# Side-chain swaps in a minibinder against a DUF3887 protein

The target is a DUF3887 domain-containing protein from an Omnitrophica bacterium.

Target sequence: MLKFLRMLLLLFFLLAAQKTFAQQSEPGEFDKFINNDTDGSSFDQSVVLDNACDYSKCKTKDCLLDVFNKTVFGQELQYVSDNYGQRGEDWEVTGYDSVAAYVFDDDKYYDDLGIQIMGTGQIIVLHFDITSPVNVFEEKKFNFKQSK

Starting binder: MPKPPPTPKQQKQYSLIGAILFRNIKDKATPEELEELKRMIKEGRPVEETKEYILKLLEKHGILEELGIEKDEDFEDIMDALYYIVWGAFMSQ

All structures and binding changes described here are computed predictions, not measurements.

## 1. Arg23 to Thr, Gly68 to Tyr

The binder's Arg23, in helix 1, lies against the target's Tyr109 and hydrogen-bonds to Asn135, while its loop residue Gly68 grazes the target's Lys61. The design ranks lower than the starting baseline. No reliable complex emerges; threonine may be too short, or tyrosine may strain the loop.

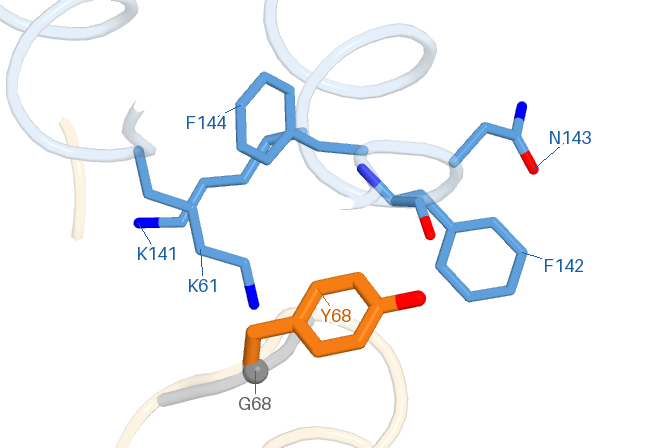
Gly68 to Tyr, overlaid on the baseline pose near Lys61 and Phe142, with the old side chain gray, the new orange and target residues blue. Each close-up shows one of several predicted models, with close polar atoms joined by dashes; a bond that most other predictions lack is treated as absent in the text.

## 2. Ile20 to Arg, Lys26 to Leu

In helix 1, Ile20 contacts the target's Val134, Phe137 and Glu138, and Lys26 forms a salt bridge with its Asp105. These swaps are expected to hurt. The binder's placement becomes uncertain, plausibly because a charge enters a largely hydrophobic patch while a salt bridge disappears.

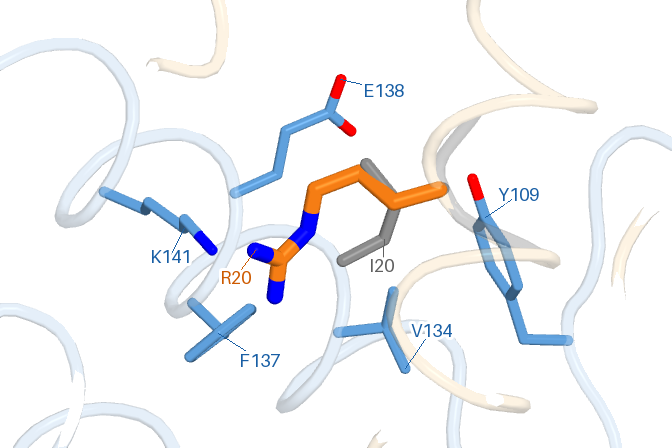
Ile20 to Arg, overlaid on the baseline pose beside Val134, Phe137 and Glu138.

## 3. Tyr84 to Ala

Tyr84, in the binder's helix 5, has no consistent contact with the target. The swap is predicted to be advantageous and enters the baseline. Alanine makes no steady contact either, so any benefit is probably indirect, perhaps through its preference for helices.

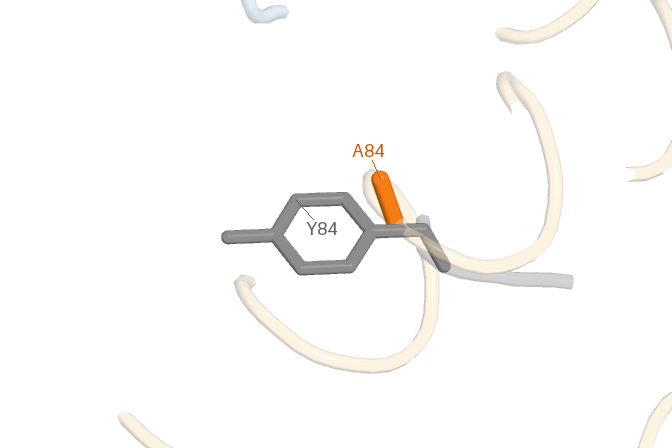
Tyr84 to Ala, with no target residue close enough to draw.

## 4. Phe22 to Ile, Arg23 to Ser

Phe22 rests on the target's Ala101 and Phe104, and its helix 1 neighbor Arg23 on Tyr109. The design ranks far lower, with no dependable binding geometry. Both replacements are smaller, which may leave this target loop poorly covered.

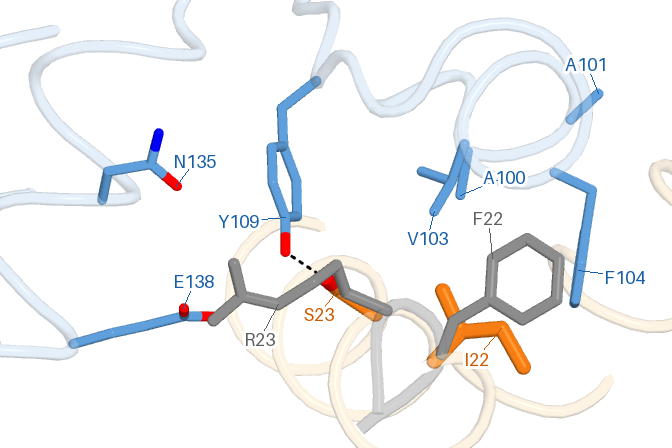
Phe22 to Ile and Arg23 to Ser, near Ala101, Phe104 and Tyr109.

## 5. Leu16 to Phe, Gln93 to Arg

Leu16, in helix 1, sits among the target's Phe68, Val134 and Phe137; the binder's terminal Gln93 only brushes Asp105. The pair is predicted to be severely damaging. The complex is left unresolved, possibly because a rigid ring crowds the hydrophobic site.

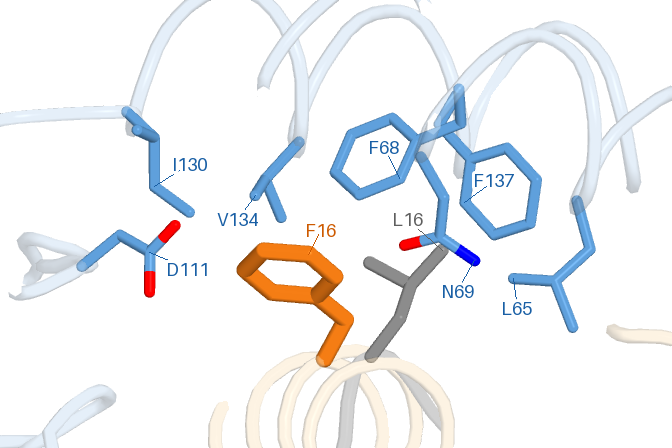
Leu16 to Phe, beside Phe68, Val134 and Phe137.

## 6. Gln13 to Ile, Gln93 to Arg

Gln13, in helix 1, leans on the target's Leu65, and Gln93 lightly touches its Asp105. This design ranks lower. The binder shifts, with Ile13 still on Leu65 and Arg93 finding no steady partner. Since a defined complex survives with Arg93, suspicion for the previous result falls on Phe16.

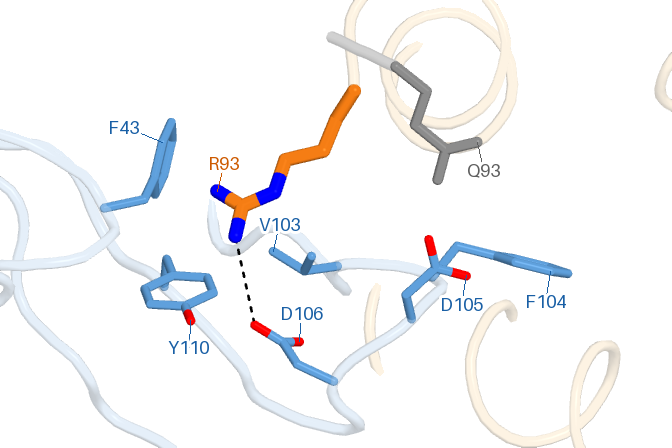
Gln93 to Arg, near Phe104, Asp105 and Asp106.

## 7. Ile69 to Val, Gly88 to Ile

The binder's loop residue Ile69 has no stable target contact, and Gly88, in helix 5, just reaches the target's Tyr102. The swaps are predicted to impair binding. Val69 gains no partner, while Ile88 presses on Tyr102 in an altered pose; its branched bulk may displace the binder.

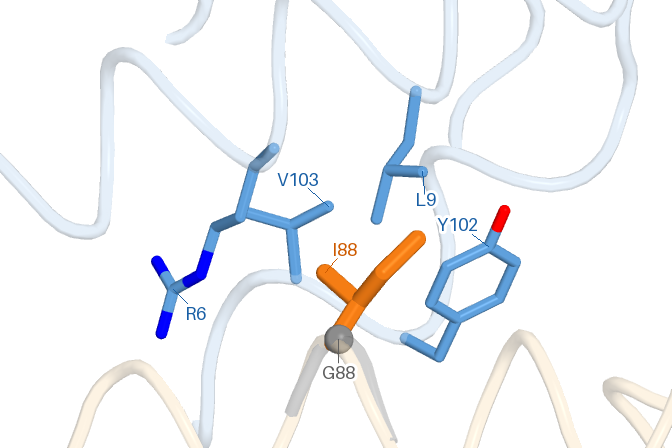
Gly88 to Ile near Tyr102 and Val103, with the old binder overlaid on the new pose.

## 8. Gln13 to Gly, Leu16 to Asp

Gln13 covers the target's Leu65, and Leu16 meets its Phe68, Val134 and Phe137. The combination is expected to hurt badly. No credible arrangement is found: burying aspartate among nonpolar residues is costly, and glycine may also loosen helix 1.

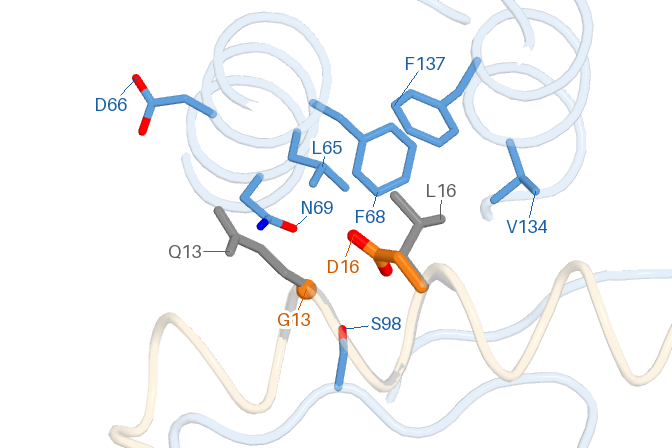
Gln13 to Gly and Leu16 to Asp, overlaid on the baseline pose near Leu65, Phe68 and Phe137.

## 9. Arg23 to Lys, Ile85 to Asn

Arg23 contacts the target's Tyr109, while Ile85, in helix 5, skims its Ala101. The design ranks higher and becomes the baseline.

In a shifted pose, Lys23 lies against the target's Tyr102 and Tyr109 and forms a salt bridge with Asp107. Asn85 packs against Ala101 and Tyr102, hydrogen-bonding to the latter's backbone. The binder's Ser15 gains packing and a backbone hydrogen bond with the target's Ala100, Ala19 reaches Tyr102, and Asp27 no longer sits near the like-charged Asp107. Better polar matching to this loop probably helps, though neither swap can be credited alone.

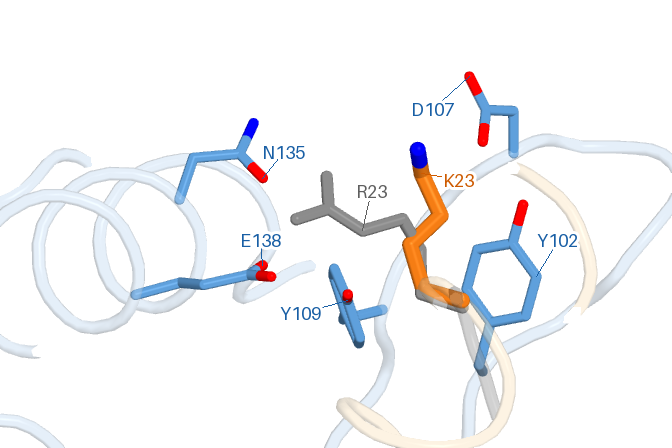
Arg23 to Lys, beside Tyr102, Asp107 and Tyr109.

## 10. Lys23 to Glu, Gly68 to Trp

Lys23 engages the target's Tyr102, Tyr109 and Asp107, whereas Gly68 is in marginal contact with its Lys61. Binding is predicted to be greatly impaired, and the docking is indeterminate. Glutamate would repel Asp107, although a bulky residue replacing the loop glycine could again contribute.

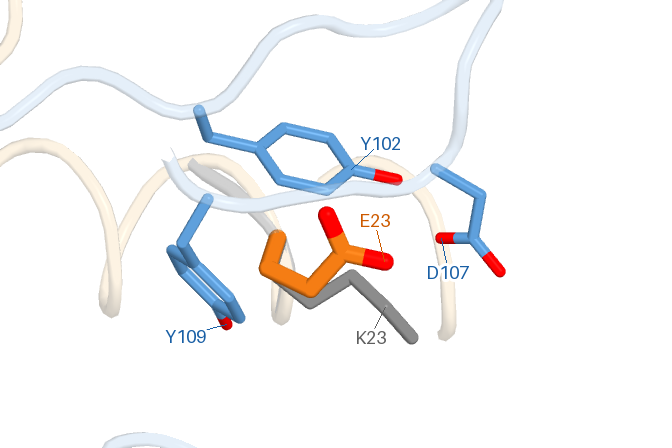
Lys23 to Glu, overlaid on the baseline pose near Tyr102, Asp107 and Tyr109.

## 11. Leu16 to Met, Leu67 to Phe

Leu16 now contacts the target's Phe68, Ala100 and Val134; Leu67, in helix 4, grazes its Glu138 and Lys141. The design ranks lower. Met16 keeps Phe68 but trades Ala100 and Val134 for Phe137, and Phe67 makes a backbone-to-backbone hydrogen bond with the target's Phe144. Methionine may fill the site less snugly than branched leucine.

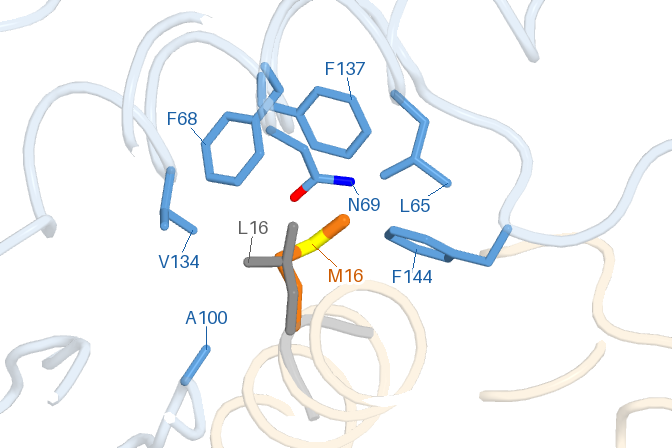
Leu16 to Met, among Phe68, Ala100, Val134 and Phe137.

## 12. Ala19 to Tyr, Gln93 to His

Ala19, in helix 1, nestles against the target's Ala101, Tyr102 and Tyr109, and Gln93 now hydrogen-bonds to its Asp105. These swaps are predicted to be highly damaging. The binder has no settled position, most likely because tyrosine overfills the space around a methyl group.

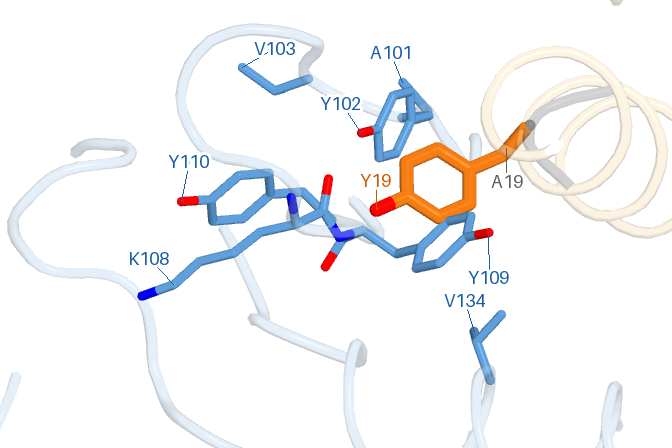
Ala19 to Tyr, overlaid on the baseline pose near Ala101, Tyr102 and Tyr109.

## 13. Lys12 to Val, Asn85 to Glu

Lys12, in helix 1, packs and hydrogen-bonds with the target's Ser98 and forms a salt bridge with Asp111; Asn85 holds its Ala101 and Tyr102. The design ranks much lower and yields no trustworthy complex. Glutamate cannot donate a side-chain hydrogen bond as asparagine can, and β-branched valine may fit the helix poorly.

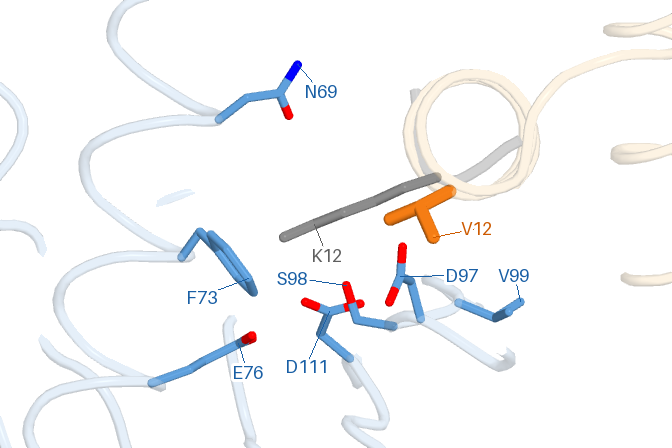
Lys12 to Val, overlaid on the baseline pose near Ser98 and Asp111.

## 14. Glu65 to Met, Gly88 to Ser

Neither Glu65, in helix 4, nor Gly88 steadily contacts the target. The swaps are expected to help, and both are carried forward. The new residues also lack stable partners, and Ser15 loses its hydrogen bond to the target's Ala100, so the contacts do not explain the gain.

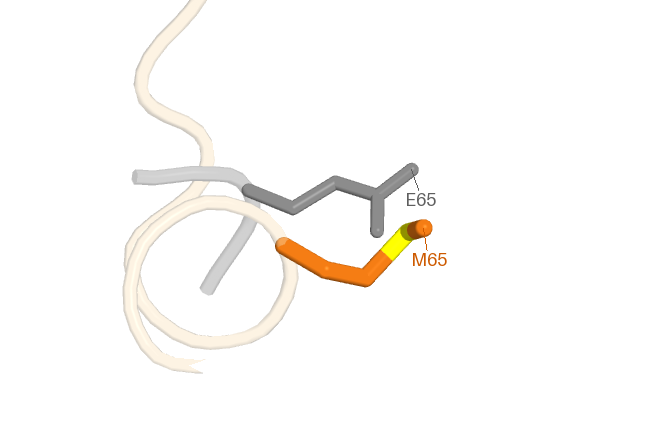
Glu65 to Met, with no target residue within drawing range.

## 15. Lys12 to Gly, Ile69 to Val

In this baseline, Lys12 only brushes the target's Asn69, Phe73 and Ser98, while Ile69 rests on its Phe144. The pair is predicted to improve binding and joins the baseline.

The binder repositions, with Gly12 grazing the target's Val99 and Val69 meeting Phe142. Pro8 reaches the target's Tyr96, and Phe22 and Lys26 reach Val103; Phe22 leaves Tyr102 and Phe104, and Ser15 leaves Val99. Glycine may let helix 1 settle in a way valine would not, but its effect is not separated from that of Val69.

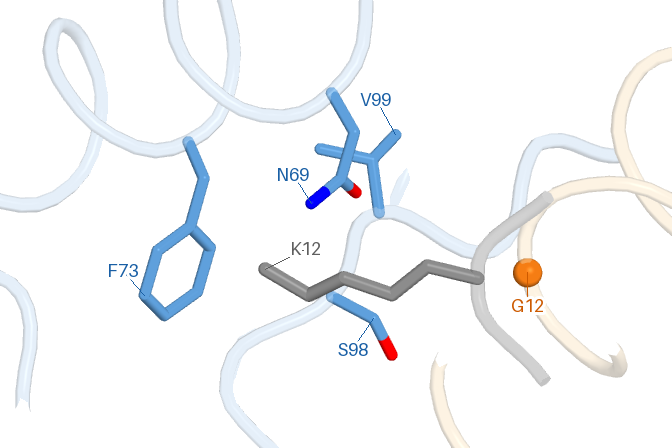
Lys12 to Gly, near Asn69, Phe73, Ser98 and Val99.

## 16. Leu16 to Phe

Leu16 is enclosed by the target's Phe68, Val134 and Phe137. Alone, this swap ranks far lower. The complex is again undefined, suggesting that the site needs leucine's size and shape as well as its hydrophobicity.

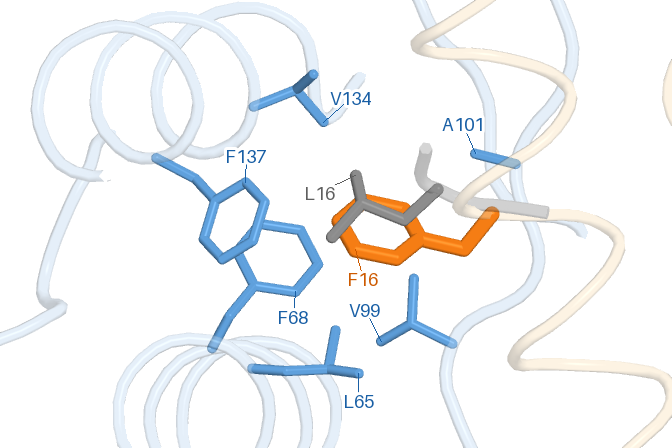
Leu16 to Phe, surrounded by Phe68, Val134 and Phe137.

## What the target favors

Design 15 is the best overall, ranking far above the start with a confidently predicted interface. It carries Gly12, Lys23, Met65, Val69, Ala84, Asn85 and Ser88.

Final binder: MPKPPPTPKQQGQYSLIGAILFKNIKDKATPEELEELKRMIKEGRPVEETKEYILKLLEKHGILMELGVEKDEDFEDIMDALYANVWSAFMSQ

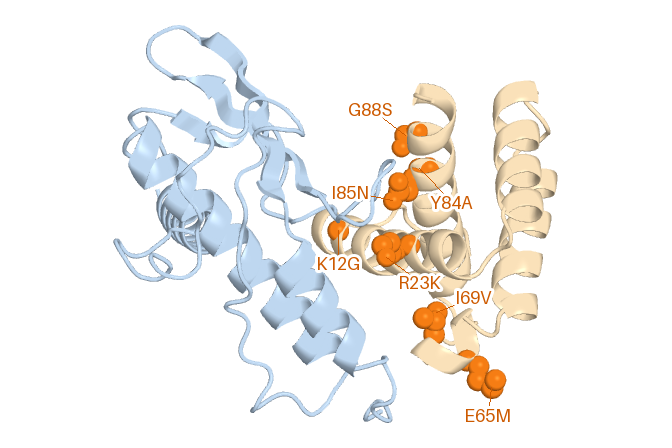
The final complex, with the target pale blue, the binder pale orange and side chains changed from the start as orange spheres.

The predictions favor aliphatic side chains on helix 1, with Leu16 and Ile20 against the target's Val134 and Phe137, and a small residue at binder position 19 against its Ala101, Tyr102 and Tyr109. The target's aromatic and acidic loop suits Lys23 near Asp107, together with hydrogen-bond donors to its backbone, Lys26 and Asn85. At the edges, binder Gln13 covers the target's Leu65, Val69 meets its Phe142, and small residues are accommodated at binder positions 12 and 88.

The clearest swap to avoid is phenylalanine at binder position 16. Evidence from paired swaps also argues against charge at 16 or 20, short side chains at 23, acids at 23 or 85, and bulk at 19, 68 or 88.